Biochemist: The target is an Imm45 family immunity protein from Acinetobacter: MNWSKLVDNPNIRIQRGMLFKFEKKYPFKEEVIMMTCEEGFNPFGLGLISLTGAQAGDNMYTLFPNEATRNGLMSKSLIENWNEWVYPNCNINEVMIHEGLSAHEL

The starting binder is a nanobody, numbered sequentially rather than by an antibody scheme: QVQLQESGGGLVQAGGSLRLSCAASGSISSLNRAGWYRQAPGKQREFVAISINRNTKYAGSVKGRFTISRDNAKNTVYLQMNSLEPEDTAVYYCNVPDPFDSYWGQGTQVTVSA

Here is the predicted structure of the unmutated complex.
């Protein structure tokens, strides 16, 4: 579907392939997109890889705590822990979520 | 902004051990991704070890001798270096990435004498 604010979607399950977009404002505005990805050797492993920005195409940038993913990660939990798990220098109210790309959206 | 300060380098005889520390401060997330690189005189910077979330990876030349670890409560990453060889002589650099940049320390000299 389309991009929407993460904070406007507090009751969805975070699943692989979902995208997050956020920005820093200093010294220049710069935007990064990350994708939710599973960790292959961890049955509860869920985290983010960078699709753009300084870590684009590298291994998983962050991995959410197993305690948060064991029974499925809800977006409310990610919202509450964004600063610790992902990036503290962005405004959580400006973080965007997308349910996942399809080939025609590229 | 992230600032990195390495410590623990020095002179050691072959076969000896050193423990490097890299303390991170500033606007950091947890140390989900942190690593060590080294550069000997006249050579390119090379990978030594990395901690990515719960996984570790090592360069083949140091595997079994070096161990990377983290203390997230102290925002510190360590490199335990055992069975040191003269070929390990280099400046060792800490690296901590964020979504927009990679941060590097100033380096700490490790010198291994025969």
């Amino acid at each position: 579907m389309n991009w929407s604010k993460l904070v406007d979607n507090p009751n969805i399950r975070i699943q692989r392939g979902m995208l997050f977009k956020f920005e820093k404002k200093y010294p220049f505005k710069e935007e990064v997109i990350m994708m939710t990805c599973e960790e292959g050797f961890n049955p509860f492993g869920l985290g983010l890889i960078s699709l753009t920005g300084a870590q684009a195409g590298d291994n998983m940038y962050t991995l959410f705590p197993n305690e948060a993913t064991r029974n499925g990660l809800m977006s409310k939990s990610l919202i509450e822990n964004w600063n610790e798990w992902v990036y503290p220098n962005c405004n959580i109210n400006e973080v965007m979520i997308h349910e996942g790309l399809s080939a025609h959206e590229l | 902004q992230v600032q990195l300060q390495e410590s623990g380098g020095g002179l050691v005889q072959a076969g000896g051990s050193l423990r490097l520390s890299c303390a991170a401060s500033g606007s950091i997330s947890s140390l989900n991704r942190a690593g060590w690189y080294r550069q000997a005189p006249g050579k390119q910077r090379e990978f030594v070890a990395i901690s990515i979330n719960r996984n570790t990876k090592y360069a083949g030349s140091v595997k079994g001798r070096f161990t990377i670890s983290r203390d997230n409560a102290k925002n510190t990453v360590y490199l335990q270096m055992n069975s040191l060889e003269p070929e390990d002589t280099a400046v060792y650099y800490c690296n901590v990435p964020d979504p927009f940049d990679s941060y590097w320390g100033q380096g700490t000299q490790v010198t291994v004498s025969a």

Where do they meet?

Structural biologist: The binder's CDR3 lies against target Phe22, Val32, Met34, Tyr61 and Tyr87. CDR2 runs along target Asn59 to Asn66, and CDR1 reaches target Glu84 and Asn89. All structures and outcomes here are computed predictions, untested by experiment.

Biochemist: What happens with R33N, F100Y and S102G together?

Structural biologist: Binder Arg33 forms a salt bridge with target Asp58, Phe100 nestles among target Phe22, Val32, Tyr87 and their neighbours, and Ser102 hydrogen-bonds to target Gln55. The mutant badly underperforms in silico. It has no reliable pose, so contacts cannot identify the cause.

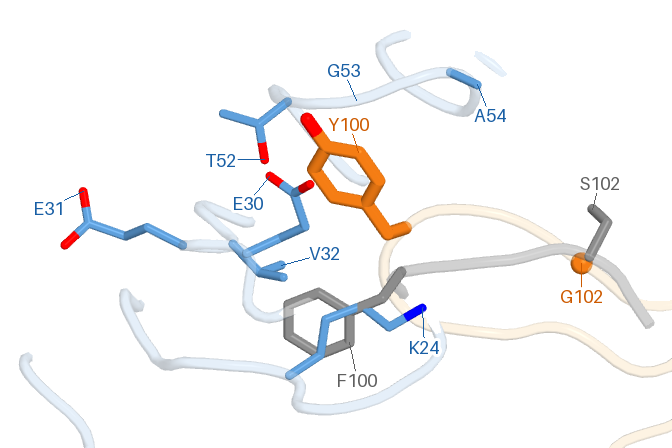
F100Y and S102G near target Lys24, Glu30 and Val32, with old side chains gray, new ones orange and target residues blue. Throughout, dashed lines are the polar contacts of just the one model drawn; a bond that most other predictions lack is treated as absent in the text.

Biochemist: And S30Y?

Structural biologist: Binder Ser30 shares a backbone hydrogen bond with target Glu84. The mutation is predicted to be neutral. Tyrosine rests against that glutamate instead, perhaps an even trade.

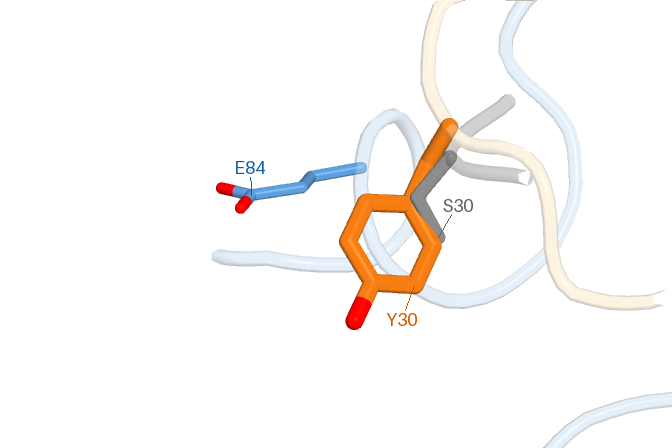
S30Y beside target Glu84.

Biochemist: What about D98N, F100I and D101E?

Structural biologist: Binder Asp98 and Asp101 bond through their backbones to target Gln55, and Asp98 also touches target Tyr87, part of the pocket holding binder Phe100. Predicted affinity falls sharply, and the pose becomes uncertain. Losing the aromatic ring may matter, but its effect isn't isolated.

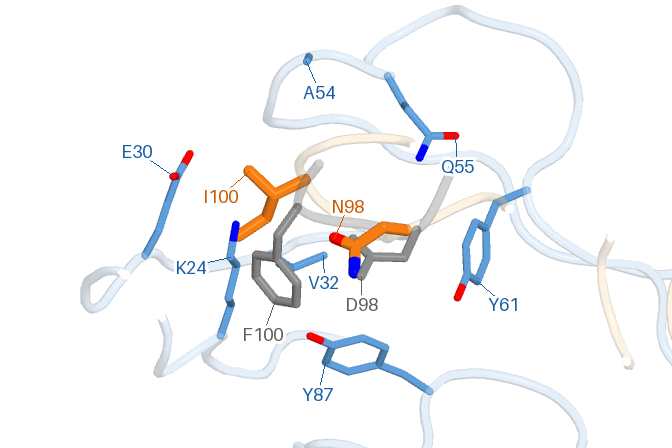
F100I and D98N with target Lys24, Val32, Gln55 and Tyr87.

Biochemist: How does R54G with P97A fare?

Structural biologist: Binder Arg54 pairs with target Glu39 and contacts target Leu63 and Asn66, while Pro97 leans on target Gln55. Predicted affinity hardly moves. Glycine makes no lasting contact and alanine only grazes the target, but binder Ser29 now meets target Pro88 and binder Asn55 meets target Leu63, which may compensate.

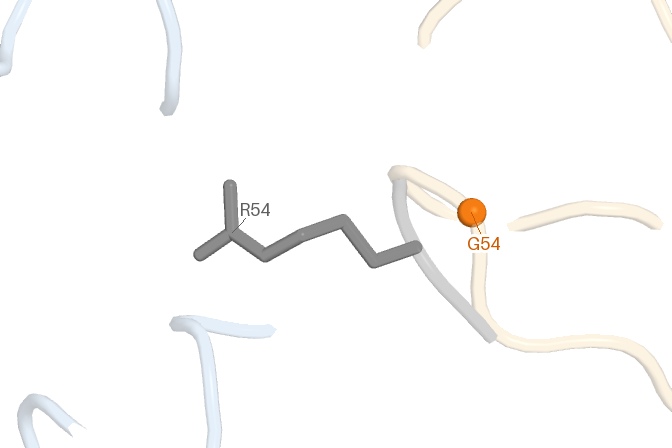
R54G, with the old binder laid onto the new pose and no target residue close enough to draw.

Biochemist: And N53S?

Structural biologist: Binder Asn53 lies against target Thr62 and Leu63, hydrogen-bonding to the latter's backbone. This is predicted to be neutral. Serine keeps that bond and adds one to target Thr62, so one small polar residue apparently substitutes for another. The starting sequence remains the working design.

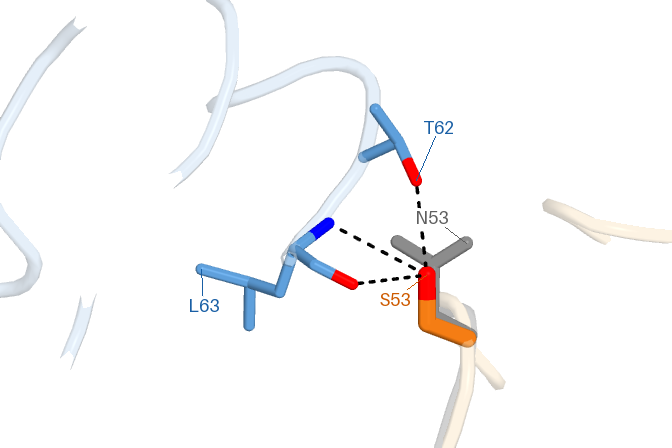
N53S beside target Thr62 and Leu63, with the old binder laid onto the new pose.

Biochemist: What do N32L, N55K and P97A do?

Structural biologist: Binder Asn32 hydrogen-bonds to target Thr62, binder Asn55 has no steady partner, and Pro97 touches target Gln55. The combination is predicted to strengthen binding and becomes the working design. Leu32 settles against target Tyr61, Trp85 and Val86, a hydrophobic patch suited to leucine. Lys55 forms a salt bridge with target Glu39, lies along target Leu63, and hydrogen-bonds to target Asn66 and the Phe64 backbone. Either could explain the gain. Ala97 makes only glancing contact, though no mutation's share is isolated.

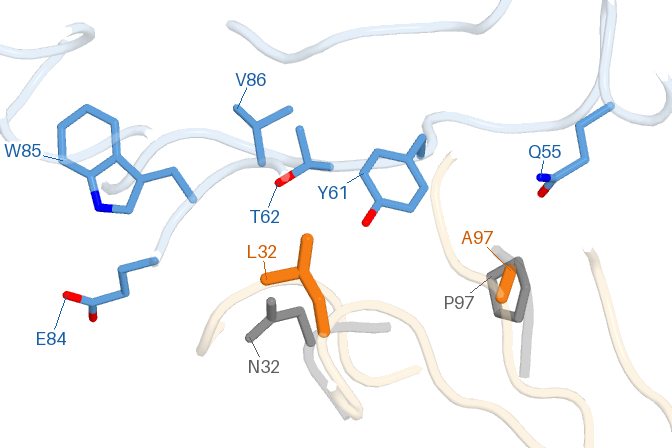
N32L and P97A with target Gln55, Tyr61, Trp85 and Val86, the old binder laid onto the new pose.

Biochemist: What does N53Y do on that background?

Structural biologist: Binder Asn53 still bonds to the backbone of target Leu63. The mutant performs about the same in silico and isn't kept. Tyrosine covers target Pro65, Glu84 and Trp85, hydrogen-bonding to the last two, but that may only repay the lost backbone bond.

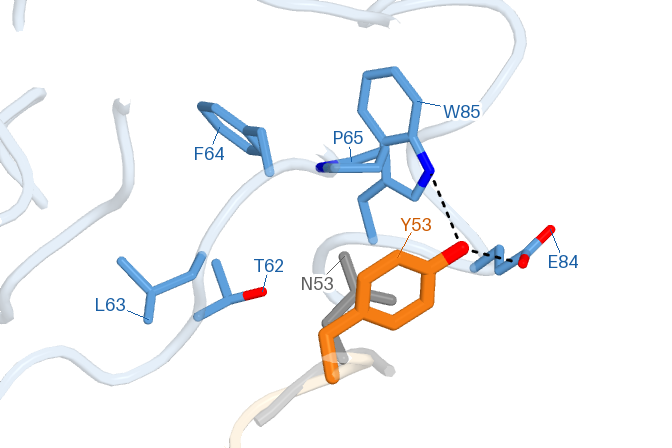
N53Y among target Leu63, Pro65, Glu84 and Trp85.

Biochemist: And N53T, F100R and S102T?

Structural biologist: Binder Asn53 has that backbone bond, Phe100 fills its pocket, and Ser102 brushes target Gln55. These mutations are predicted to destabilize the complex severely, leaving no dependable pose. A charged arginine plausibly suits the hydrophobic pocket floor poorly, though the threonines could contribute.

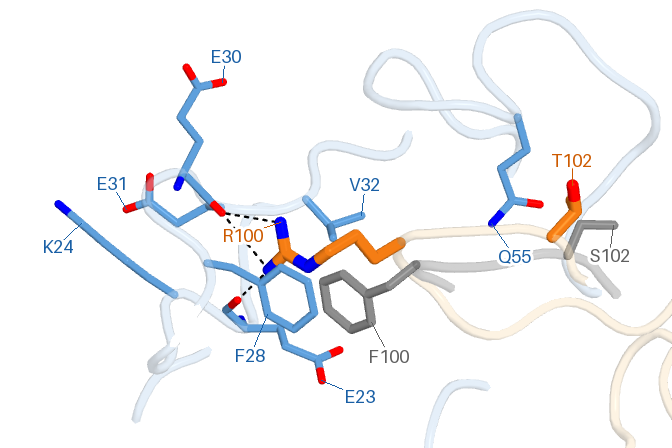
F100R and S102T near target Lys24, Glu30, Val32 and Gln55.

Biochemist: What about R54S with P99H?

Structural biologist: Binder Arg54 now pairs with target Glu84, and Pro99 sits among target Phe22, Met34, Tyr61 and Tyr87. Predicted affinity falls steeply, with no clear pose. Since the earlier mutant lacking Arg54 is tolerated, I suspect histidine, which is larger and more polar than proline.

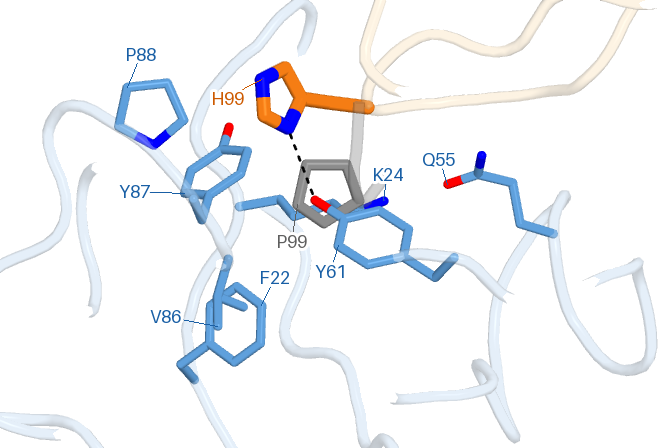
P99H with target Phe22, Tyr61 and Tyr87.

Biochemist: And P99H alongside R33W and D101G?

Structural biologist: Besides the proline's contacts, binder Arg33 touches target Tyr61 and bonds to the target Met60 backbone, while Asp101 pairs with target Lys24 near target Glu30. The set is predicted to be strongly deleterious. The binder cannot be placed reliably; histidine is again a suspect, but so is the loss of either charge.

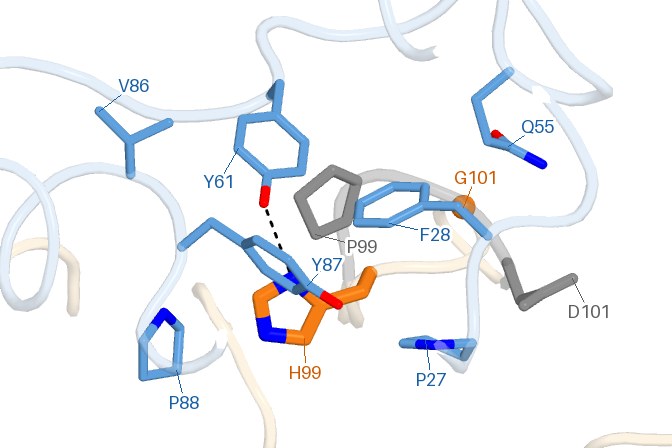
P99H and D101G near target Phe28, Gln55, Tyr61 and Tyr87.

Biochemist: How about N53Y with K57F?

Structural biologist: Binder Asn53 bonds to the target Leu63 backbone, and binder Lys57 forms a salt bridge with target Glu39. This mutant outperforms the working design in silico, and both mutations carry forward. Tyr53 again covers target Pro65, Glu84 and Trp85, while Phe57 rests on target Leu63. Because N53Y alone is neutral, K57F appears to make the difference, though it may need the tyrosine. Covering leucine may be worth more than the salt bridge, since binder Lys55 already engages that glutamate.

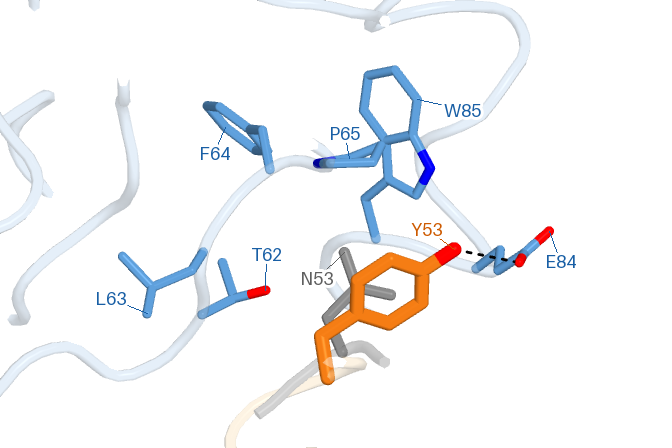
N53Y with target Leu63, Pro65, Glu84 and Trp85.

Biochemist: What does D101S do?

Structural biologist: Binder Asp101 pairs with target Lys24. Predicted affinity is essentially unchanged, so aspartate stays. Serine's backbone bonds to target Gln55, suggesting that the salt bridge is replaceable.

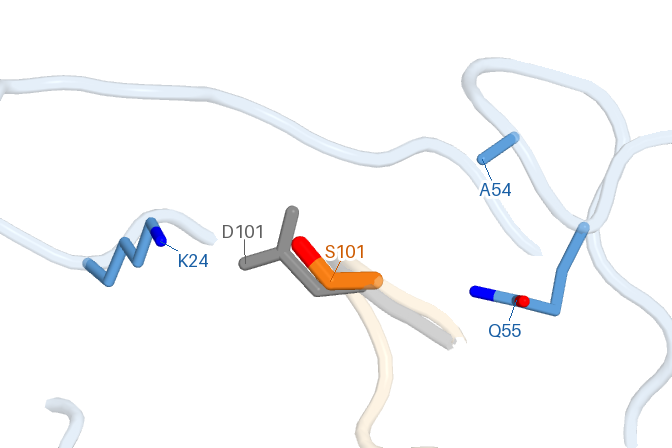
D101S beside target Lys24, Ala54 and Gln55.

Biochemist: And R33T?

Structural biologist: Binder Arg33 forms a salt bridge with target Asp58, bonds to the target Met60 backbone and touches target Tyr61. This mutation alone is predicted to weaken binding greatly. Threonine keeps only the tyrosine contact, probably lacking the reach and positive charge for the rest. That could also help explain the mutants carrying R33N and R33W.

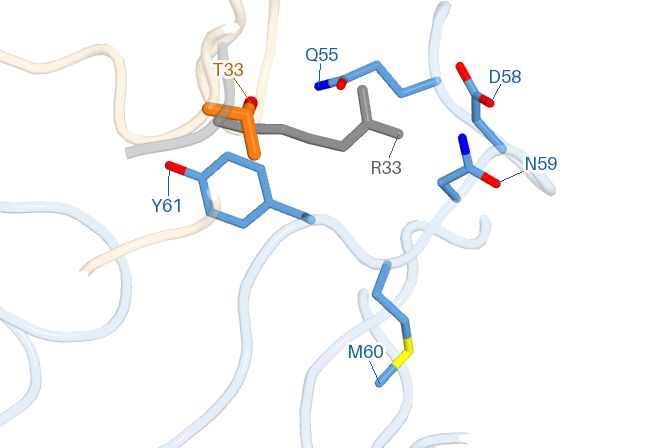
R33T with target Asp58, Asn59, Met60 and Tyr61.

Biochemist: What about L31A?

Structural biologist: Binder Leu31 has no persistent target contact. Predicted affinity rises, and alanine joins the working design. It only skims target Tyr61, but neighbouring binder Ser30 gains a backbone hydrogen bond to that tyrosine and settles against target Tyr87 and Pro88. Some contacts disappear, including binder Arg33's bond to target Met60 and binder Tyr53's to target Trp85. Removing bulk may let CDR1 seat more closely, outweighing those losses.

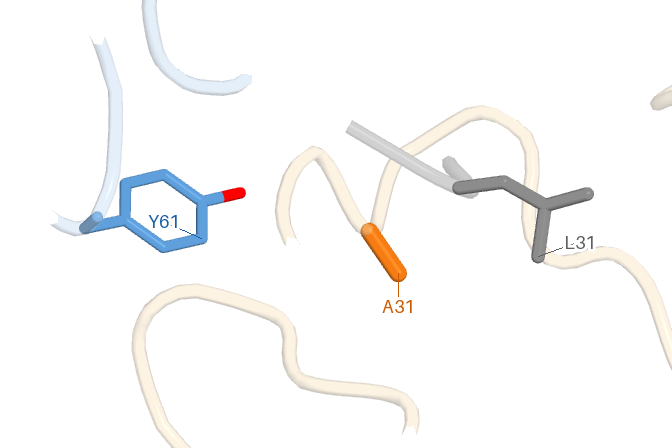
L31A beside target Tyr61.

Biochemist: How do K55Y and F100N fare?

Structural biologist: Binder Lys55 engages target Glu39, Leu63 and Asn66, and Phe100 occupies its pocket. The pair is predicted to destabilize the complex greatly. Tyr55 keeps touching the leucine but loses the salt bridge. Asn100 finds hydrogen bonds, including to target Glu30 and Thr52, yet leaves target Phe22 and Tyr87. The new polar contacts apparently cannot replace the lost aromatic packing, the charge pair, or both.

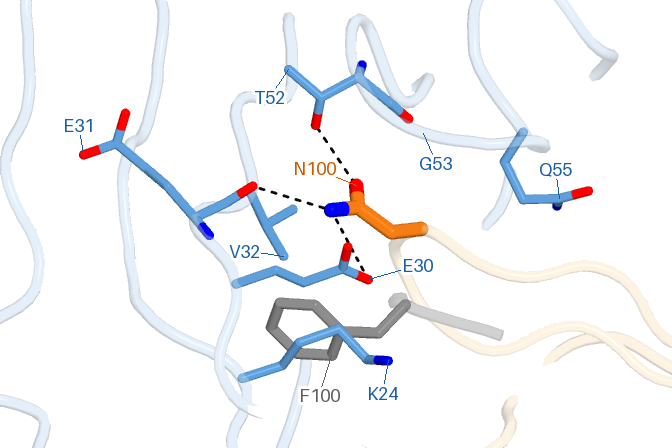
F100N among target Lys24, Glu30, Val32 and Thr52.

Biochemist: And L32I, I50A and F100I?

Structural biologist: Binder Leu32 contacts target Tyr61, Trp85 and Val86, Ile50 touches target Asn59, and Phe100 reaches target Phe22 and Tyr87. In silico, the mutant underperforms by a wide margin. Ile32 loses the tryptophan and valine, Ala50 has no stable contact, and Ile100 misses both aromatic rings. All remain hydrophobic, so shape and reach probably matter too.

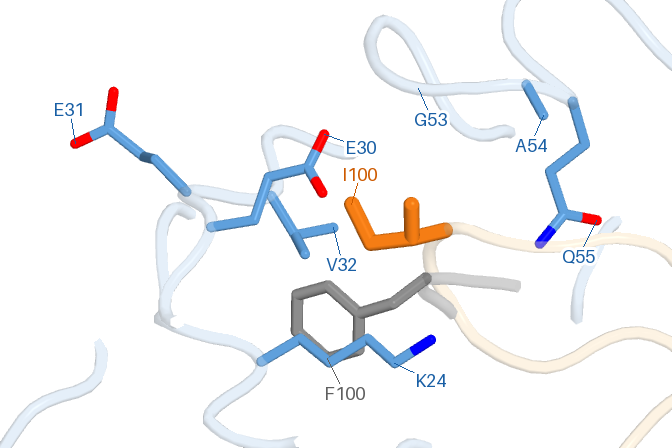
F100I with target Lys24, Glu30, Val32 and Ala54.

Biochemist: What about S30T, Y53D and D101N?

Structural biologist: Binder Ser30 fits against target Tyr61, Tyr87 and Pro88, Tyr53 covers target Pro65, Glu84 and Trp85, and Asp101 pairs with target Lys24. Together the mutations are predicted to be highly deleterious. Without a trustworthy pose, repulsion between the new aspartate and target Glu84 is only a guess.

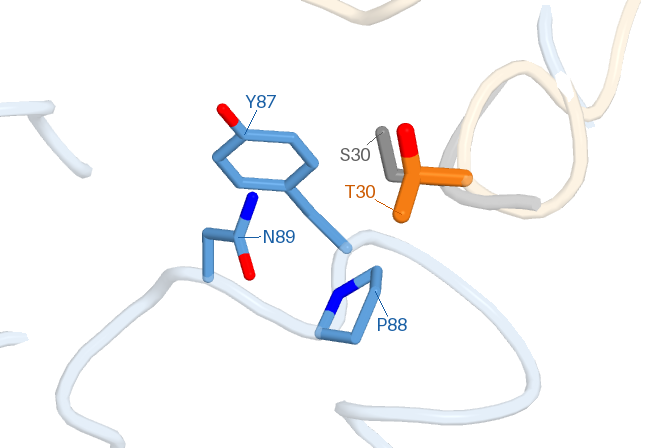
S30T near target Tyr87, Pro88 and Asn89.

Biochemist: And P99V?

Structural biologist: Binder Pro99 contacts target Phe22, Met34, Tyr61 and Tyr87, and its backbone bonds to target Gln55. Valine is predicted to weaken binding. It keeps the aromatic neighbours and reaches target Val32, but loses the methionine and the backbone bond. Proline's compact ring may both fit the hollow and shape the loop, which would agree with the histidine mutants.

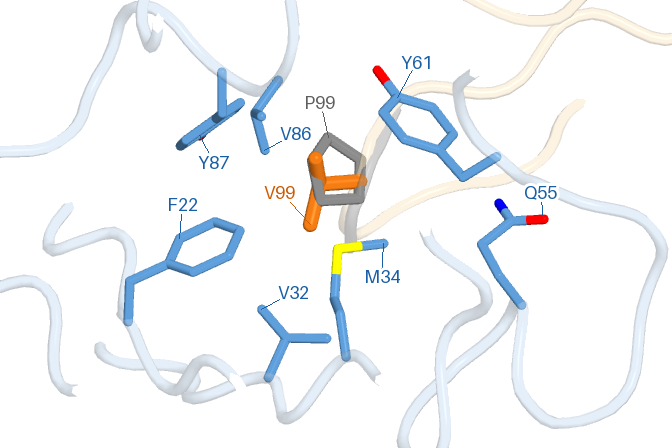
P99V among target Phe22, Val32, Met34, Tyr61 and Tyr87.

Biochemist: What happens with I50Y, Y53N and F100Y?

Structural biologist: Binder Ile50 touches target Asn59, Tyr53 lies over target Pro65, Glu84 and Trp85, and Phe100 sits in its pocket. Predicted affinity falls a long way. Tyr50 keeps its partner, Asn53 returns to the target Leu63 backbone, and Tyr100 bonds to the target Glu23 backbone while losing target Phe22. Even an added hydroxyl may displace the ring, although the other mutations could share responsibility.

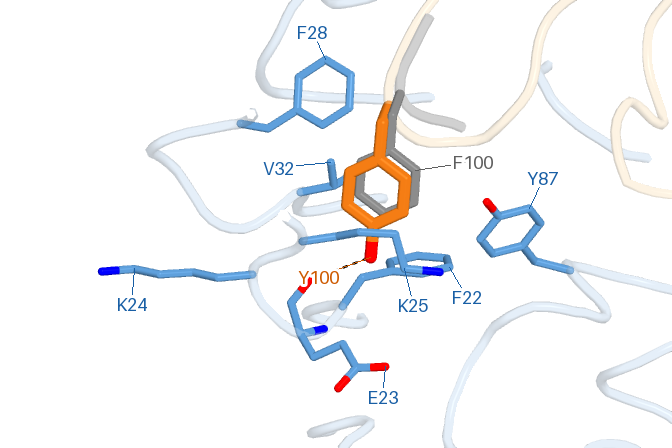
F100Y with target Phe22, Glu23, Lys25, Phe28 and Tyr87.

Biochemist: Which design comes out best overall?

Structural biologist: The one carrying L31A, N32L, N53Y, N55K, K57F and P97A, which far outperforms the start in silico and has a confidently predicted interface: QVQLQESGGGLVQAGGSLRLSCAASGSISSALRAGWYRQAPGKQREFVAISIYRKTFYAGSVKGRFTISRDNAKNTVYLQMNSLEPEDTAVYYCNVADPFDSYWGQGTQVTVSA

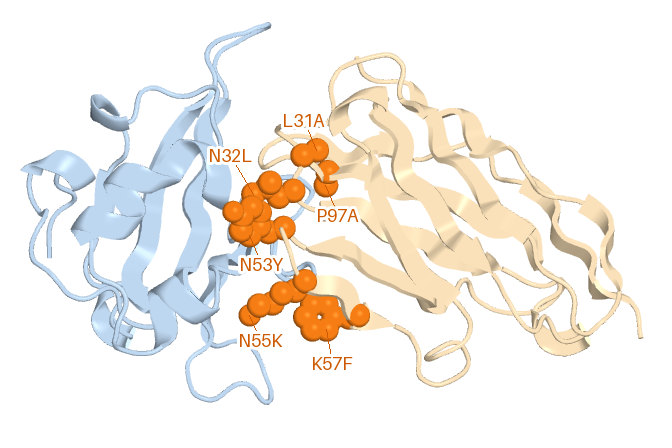
The whole final complex, with the target pale blue, the binder pale orange and side chains that differ from the start as orange spheres.

Biochemist: So what does this target want from a binder?

Structural biologist: The predictions favor Pro99 and Phe100 in CDR3, against the hydrophobic surface around target Phe22 and Tyr87, and a long, positive Arg33 reaching target Asp58. Single mutations support the proline and arginine. The phenylalanine's case rests on combinations, all strongly unfavorable.

Around that core, they favor binder Leu32 against target Tyr61, Trp85 and Val86, with a small residue at binder position 31. In CDR2 they favor Lys55 near target Glu39 and Phe57 on target Leu63, accompanied by binder Tyr53. Binder positions 54 and 101 look more forgiving.

They disfavor shortening Arg33, replacing Pro99, or exchanging Phe100 for polar, charged or branched side chains. Extra hydrogen bonds alone are no assurance of higher predicted affinity, especially when hydrophobic packing is given up for them.